# Side chains at the interface of a nanobody and a DUF488 protein

An aspartate sat on a helix of our target, a DUF488 domain-containing protein, with an arginine one turn before it and a stretch of small and hydrophobic residues just beyond. That was the surface our nanobody faced. Every structure and binding effect here was a model prediction, and experiments might tell a different story.

The target sequence: MDDAVRVRRVYDPPEEVDGTRVLVDRLWPRGISKERAAVDVWAKDVTPSKELRSWYHQDPEGRHDGFVDRYRTELGDPAHTRAVDELAGLLGAGGPVTLVTAVKDVADSHVPVLVDHLEHLARRR

The starting nanobody: QLQLVESGGGLVQAGGSMRLSCAASRNIGFVDVGWHRQAPGKQRELVAKIYREDTDYADSVKGRFTISRDNTKNTVYLQMNSLKVEDTAVYYCAALFRLSDDEYWGQGTQVTVSS

In silico complex, binder last:
């Protein structure tokens, strides 16, 4: 059983092994059409809120740990839970699914926080 | 792959009660699950659905049917009381995903209500 969630940048050429490509950015990526990105699902409601993004971008170096904690909390709130649950369910139902993002530095973005949450939810005992 | 298996159907007299079970091969506690039914010659219709604590029912079964779940068993139930001949149908369990439009259906279980 493949436990790892597949993540790629939206600008990378689509591959057959991607399966369902799910965009996990709140804003549409600049410089690429929906057809060229081959995005099947735009999961806007799993992403950090506008308020959290605005707060974070005022001081990214000083606020990164706070961003991680706040985003983790947001993923469990009423505004996110439905979309997060549906994405986690899709990942666990079978068939290949790939999360895509326009973020350049994926490791320091919201994506690892989302992936950790999805993997925990899909494996719930 | 997610699999759903219904059980608990059979023959029951009008006014009687029956409980259907939908066993899932994976955790469905966070998944939108519904019971649907299809009578002979009719279209399949939603009977009841559950998502976490939220439930919703077709008007024709409100007050008679109750959907519930047991997450420790990955199972969703449909308790059917005050059964009517009109409730006769094949009952299907389904998980429907709005984001992808994917659908996962069980094989169905027959419920026959005799007068």
């Amino acid at each position: 059983m493949d436990d790892a969630v597949r993540v790629r940048r939206v600008y990378d050429p689509p591959e057959e092994v991607d399966g369902t490509r799910v965009l996990v950015d709140r804003l549409w990526p600049r410089g690429i059409s929906k057809e060229r990105a081959a995005v099947d699902v735009w999961a806007k409601d799993v992403t950090p809120s506008k308020e959290l993004r605005s707060w974070y971008h005022q001081d990214p170096e000083g606020r990164h740990d706070g961003f991680v904690d706040r985003y983790r909390t947001e993923l469990g709130d009423p505004a996110h839970t439905r979309a997060v649950d549906e994405l986690a369910g899709l990942l666990g139902a079978g068939g290949p699914v790939t999360l895509v993002t326009a973020v350049k530095d994926v490791a320091d973005s919201h994506v690892p926080v989302l992936v950790d949450h999805l993997e925990h939810l899909a494996r719930r005992r | 792959q997610l699999q759903l298996v219904e059980s608990g159907g059979g023959l029951v007299q009008a006014g009687g009660s029956m409980r259907l079970s939908c066993a899932a091969s994976r955790n469905i506690g966070f998944v939108d699950v519904g019971w649907h039914r299809q009578a002979p010659g009719k279209q399949r219709e939603l009977v009841a659905k559950i998502y976490r604590e939220d439930t919703d029912y077709a008007d024709s079964v409100k007050g008679r049917f109750t959907i519930s779940r047991d997450n420790t068993k990955n199972t969703v139930y449909l308790q059917m009381n005050s059964l009517k001949v009109e409730d006769t149908a094949v009952y299907y369990c389904a998980a429907l995903f709005r984001l992808s439009d994917d659908e996962y259906w069980g094989q169905g279980t027959q419920v026959t209500v005799s007068s």

We numbered each chain sequentially, without an antibody scheme, which made that aspartate D85. Each candidate carried one substitution in the binder and was compared with the parent sequence, the best design up to that point.

## D102→F

We began with D102→F, whose predicted binding was far weaker than the parent's. In CDR3, D102 had only grazed target L90, yet with phenylalanine the binder could not be placed reliably. So faint a contact did not explain the loss.

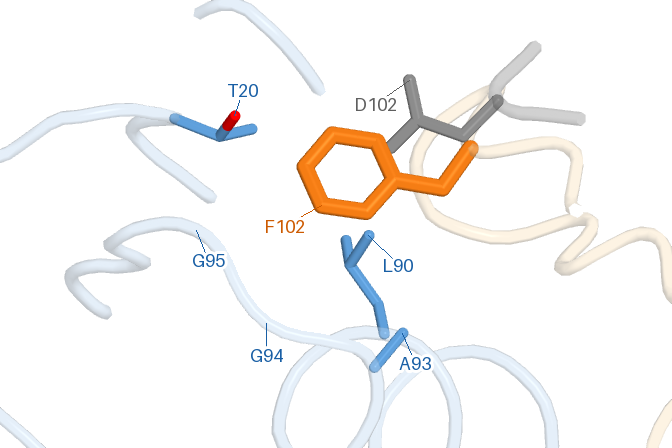
D102→F overlaid on the parent's pose, with the old side chain gray, the new one orange, and target residues including L90, A93 and G94 blue. Throughout, dashed lines are the polar contacts of just the one model drawn; the text goes by what most predictions agree on, which may be fewer bonds.

## Y51→I

The Y51→I candidate was a far weaker predicted binder than the parent sequence. In CDR2, Y51 had rested against target R82 and D85 and hydrogen-bonded to D85. Isoleucine, lacking both ring and hydroxyl, yielded no dependable complex.

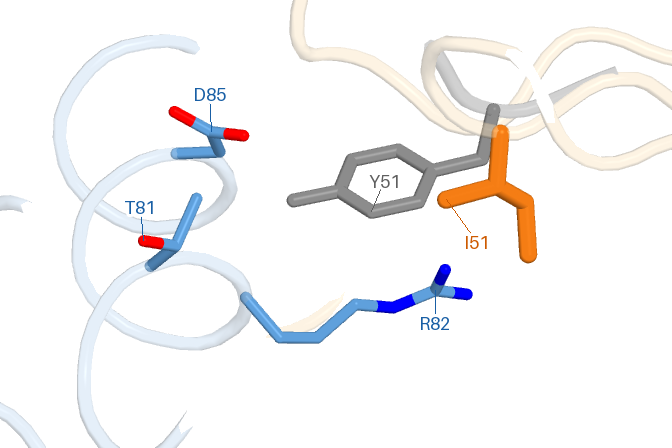
Y51→I overlaid on the parent's pose, beside target T81, R82 and D85.

## R98→Y

With R98→Y, computed binding went down sharply. R98 in CDR3 had lain close to the like charge of target R82, but it also touched target E86 and hydrogen-bonded to it through the backbone. Tyrosine left the binding mode uncertain, so perhaps a positive charge near E86 was worth the repulsion.

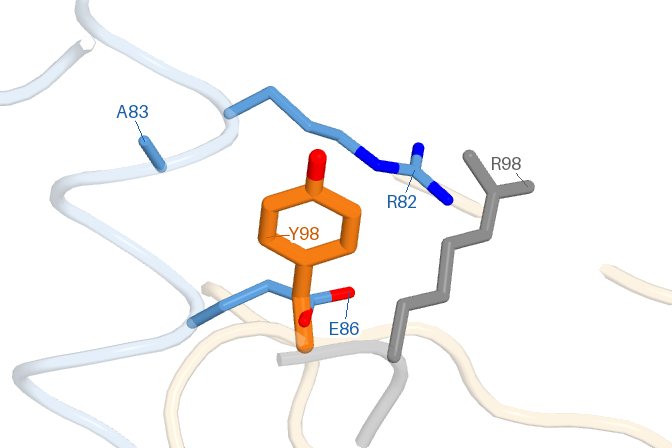
R98→Y overlaid on the parent's pose, beside target R82, A83 and E86.

## F97→L

F97→L was predicted to make a better binder, and we carried it forward. In CDR3, phenylalanine had touched target G89 and L90, whereas leucine reached only G89. Binder L99 now met L90, while binder S100 lost its packing there and binder L2 lost its packing against target A93. The smaller side chain may have let the loop settle more comfortably.

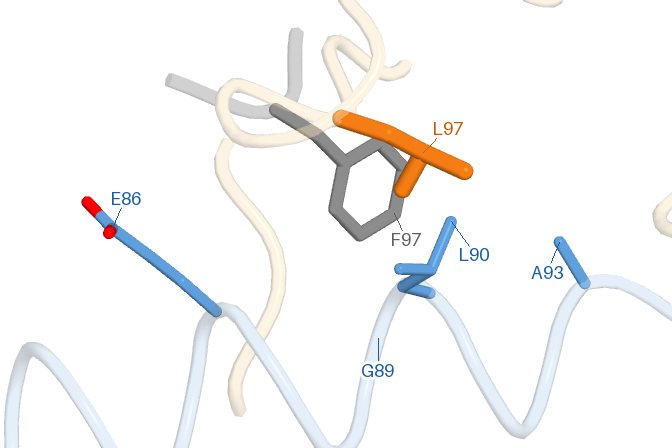
F97→L beside target E86, G89, L90 and A93.

## L99→I

Following L99→I, the nanobody was expected to bind far less tightly. L99 in CDR3 had nestled among target V41, E86, L87 and L90, and its isomer gave no trustworthy placement. Branching nearer the backbone may have fitted this largely hydrophobic patch poorly.

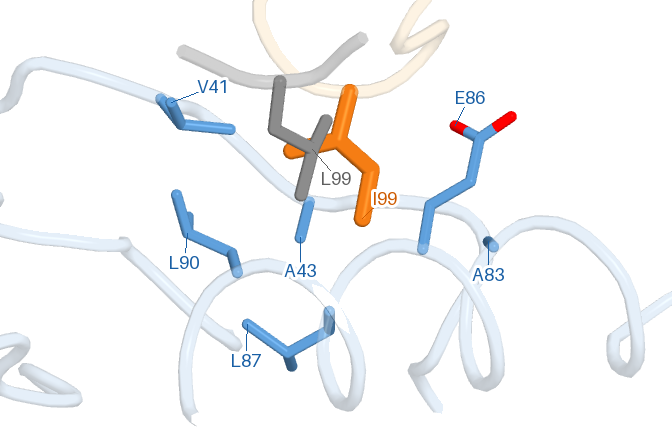
L99→I among target residues including V41, E86, L87 and L90.

## Y51→Q

Set against the parent sequence, Y51→Q was far inferior in modelled binding. No convincing arrangement replaced the one in which tyrosine met target R82 and D85. A side chain able to hydrogen-bond was apparently not enough.

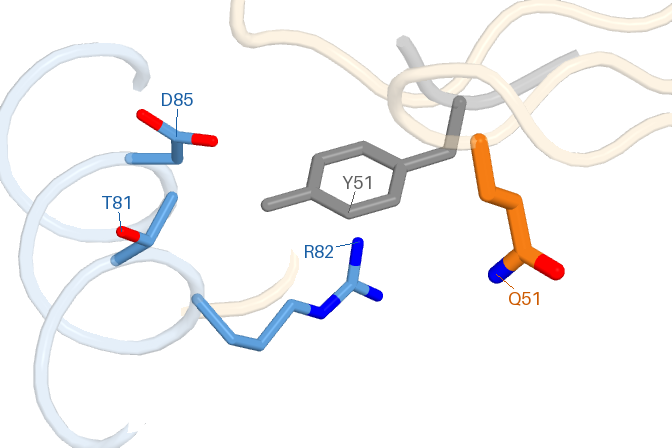
Y51→Q overlaid on the parent's pose, beside target T81, R82 and D85.

## E103→T

Next came E103→T, whose predicted binding was stronger, so it joined L97 in the parent sequence. Neither residue at this CDR3 position touched the target consistently, and the contacts offered no explanation. Removing a negative charge might have helped near an acidic surface, or altered the loop's shape.

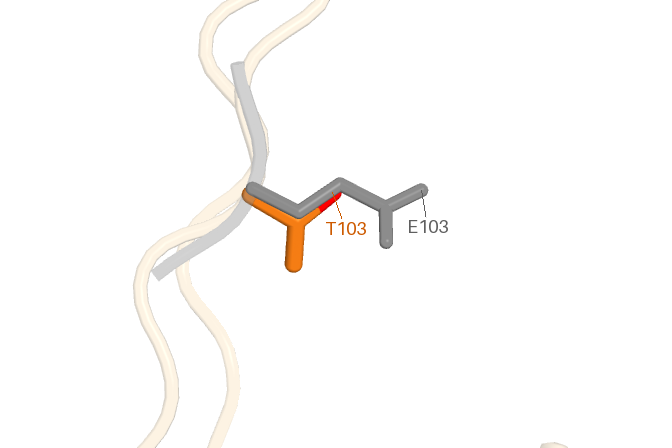
E103→T, with no target residue near enough to be drawn.

## L97→I

The L97→I candidate was a stronger predicted binder and became the parent sequence, retaining T103. Leucine had met only target G89, but isoleucine reached G89, L90 and A93, and binder L2 regained its packing against A93. Its branched shape probably suited the shallow surface left by glycine and alanine on adjacent helical turns.

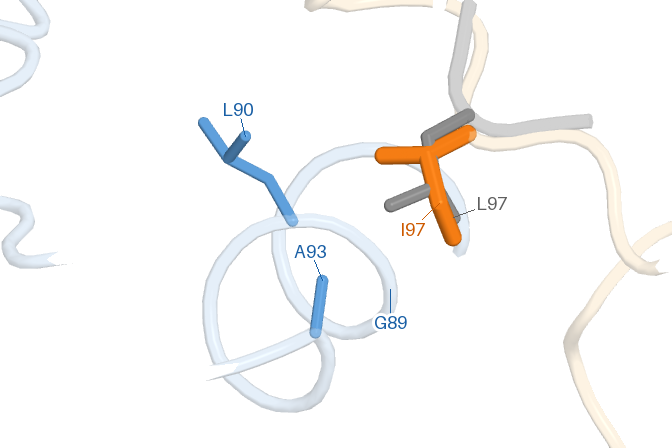
L97→I beside target G89, L90 and A93.

## Y51→F

With Y51→F, computed binding fell steeply. The ring still leaned on target R82 but lost both its packing and its hydrogen bond with D85. Among other rearrangements, the salt bridge from binder D32 to R82 disappeared, and new contacts from binder R26 and V31 did not compensate. Since only a hydroxyl had been removed, its bond to D85 likely helped position the surrounding interface.

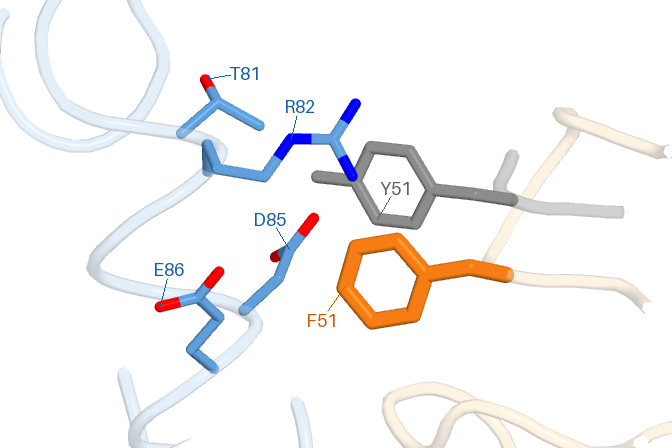
Y51→F beside target T81, R82, D85 and E86.

## F30→N

F30→N was predicted to make a much worse binder. In CDR1, F30 had spanned target D85, A88, G89, L121 and A122, whereas asparagine held no lasting contact. The nanobody shifted, and its Q1, L2 and R26 lost their packing along target G92 to G94. A small polar amide presumably could not replace the broad hydrophobic ring.

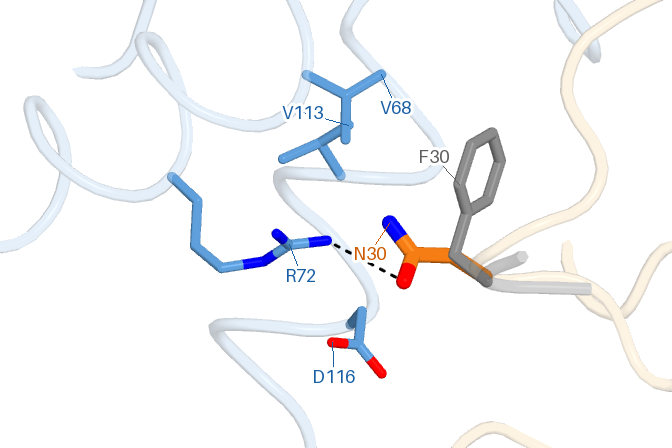
F30→N with the old binder overlaid on the new pose, near target V68, R72, V113 and D116.

## Y104→H

After Y104→H, the nanobody was expected to bind about as tightly as the parent sequence, which we kept. Both rings at this CDR3 position lay against target A93, suggesting that this contact did not specifically require tyrosine.

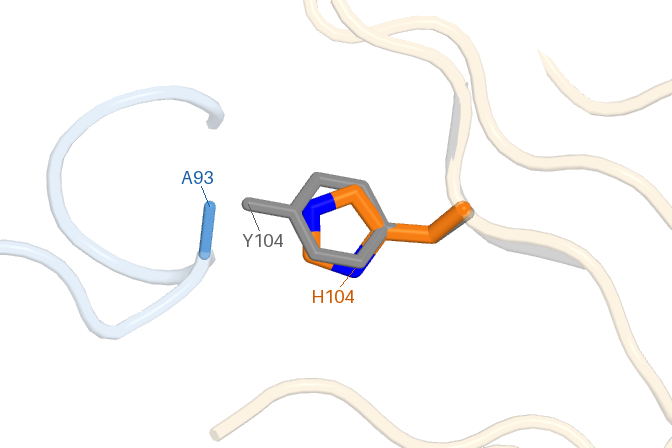
Y104→H beside target A93.

## L99→I alongside I97 and T103

Compared with the updated parent sequence, L99→I was inferior in predicted binding, though less severely than before. This time isoleucine touched the same target residues as leucine: V41, E86, L87 and L90. The partners alone could not explain the difference, which may have come from how snugly each isomer fitted.

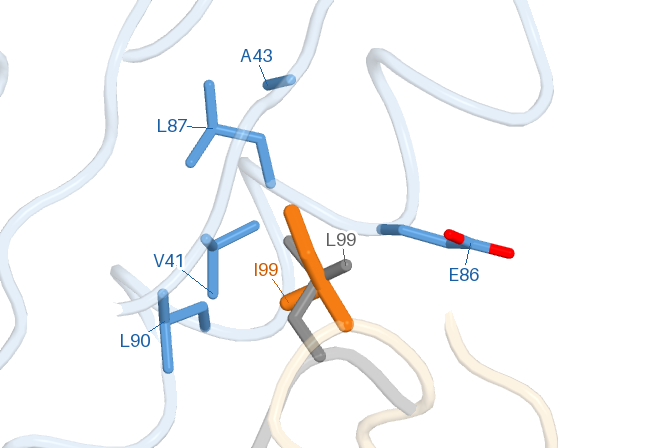
L99→I among target V41, A43, E86, L87 and L90.

## R52→Y

We then assessed R52→Y, and its modelled binding was far weaker. R52 in CDR2 had touched target T81 and formed a salt bridge with D85. Neutral tyrosine could not supply that charge pairing, a plausible reason why no reliable complex emerged.

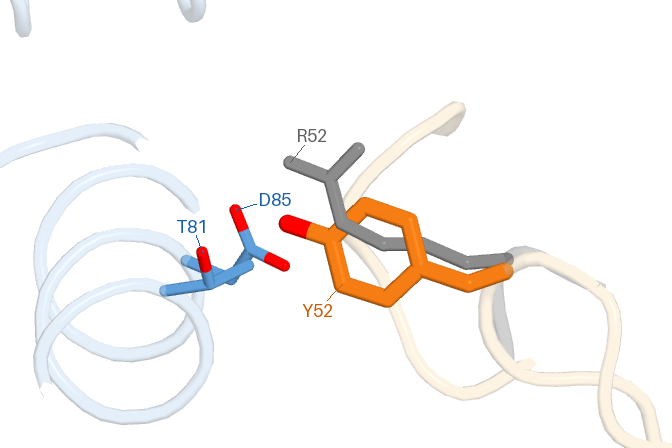
R52→Y overlaid on the parent's pose, beside target T81 and D85.

## Y51→E

The Y51→E candidate was a much weaker predicted binder than its parent. Glutamate kept none of tyrosine's hold on target R82 and D85. CDR1 contacts also rearranged, with binder N27 losing its hydrogen bond to the backbone of target L121. Repulsion from D85 may have added to the cost of losing the ring and hydroxyl.

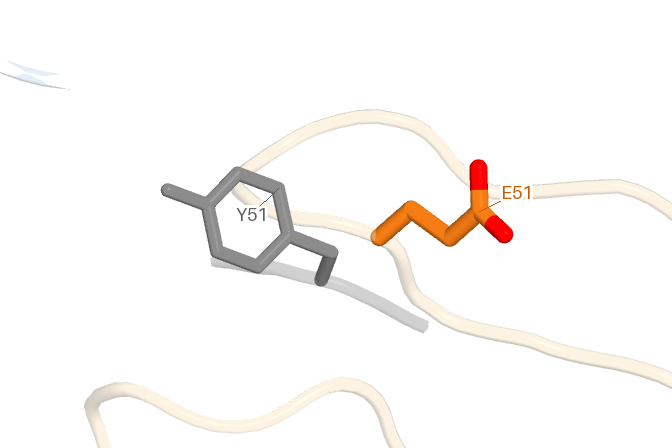
Y51→E with the old binder overlaid on the new pose and no target residue near enough to be drawn.

## I28→Q

With I28→Q, computed binding dropped a long way. I28 in CDR1 had made no persistent target contact, yet glutamine left the nanobody's placement unresolved. The contacts gave no reason, although isoleucine might have supported the loop that presented F30.

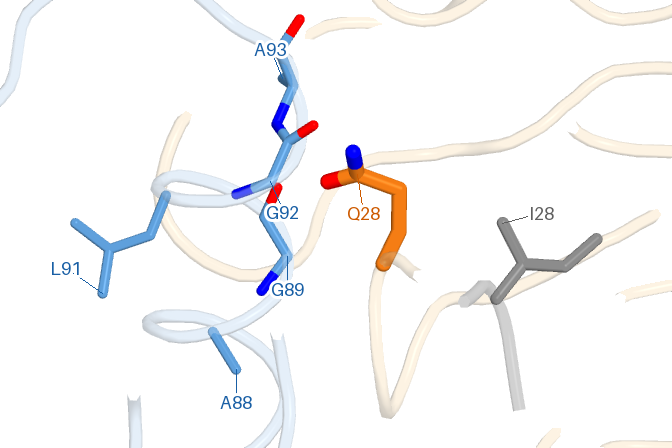
I28→Q overlaid on the parent's pose, near target A88, G89, L91, G92 and A93.

## Y51→Q alongside I97 and T103

In this background, Y51→Q was again predicted to make a far worse binder. Where tyrosine had engaged target R82 and D85, glutamine merely brushed D85. Binder D32 lost its salt bridge to R82, and binder R52 and Q1 lost their packing against target T81 and G94, respectively. A flexible amide seemed a poor replacement for a hydroxyl held on a rigid ring.

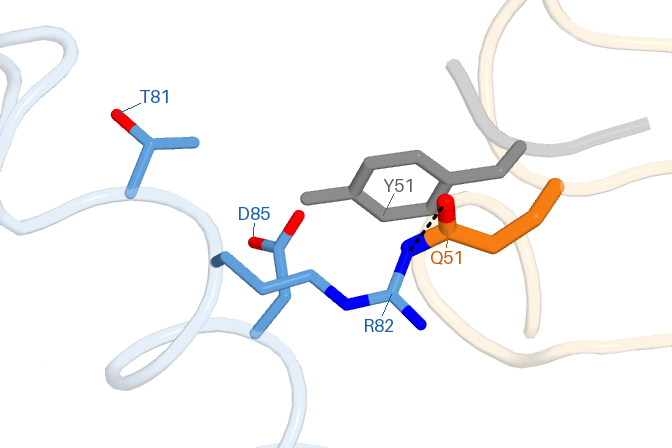
Y51→Q beside target T81, R82 and D85.

## F97→I and E103→T together

The best design overall carried F97→I, reached by way of leucine, and E103→T. Its predicted binding was far better than that of the starting nanobody, and its interface was modelled with confidence.

Its sequence: QLQLVESGGGLVQAGGSMRLSCAASRNIGFVDVGWHRQAPGKQRELVAKIYREDTDYADSVKGRFTISRDNTKNTVYLQMNSLKVEDTAVYYCAALIRLSDDTYWGQGTQVTVSS

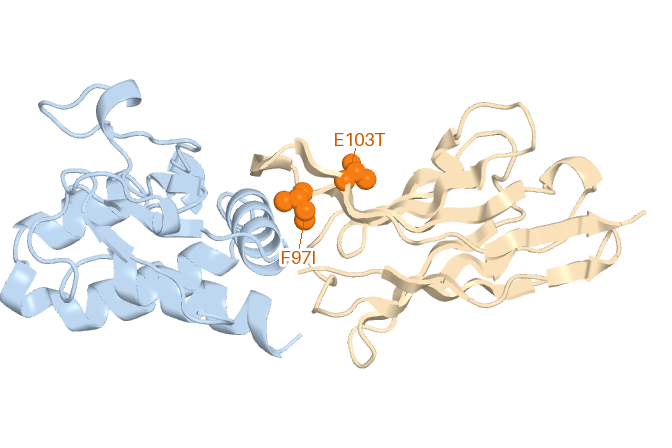
The whole complex, with the target pale blue, the binder pale orange, and the side chains from F97→I and E103→T as orange spheres.

So what did this target want from a binder? At the charged end of the site, the predictions favored tyrosine at binder position 51 and arginine at 52, both engaging target D85, with binder D32 pairing with target R82. Farther along, they favored well-fitted hydrophobic side chains: phenylalanine at 30 between target A88 and L121, isoleucine at 97 over target G89, L90 and A93, and leucine at 99 against target V41, L87 and L90. They also preferred arginine at 98, beside target E86, and threonine over glutamate at 103, while accepting either tyrosine or histidine at 104.

The predictions argued against every replacement tried for binder Y51, even phenylalanine, as well as a small polar residue at 30, isoleucine at 99, and tyrosine at 52 or 98. They also favored keeping binder I28 and D102, where little or no contact with the target had not made substitution safe.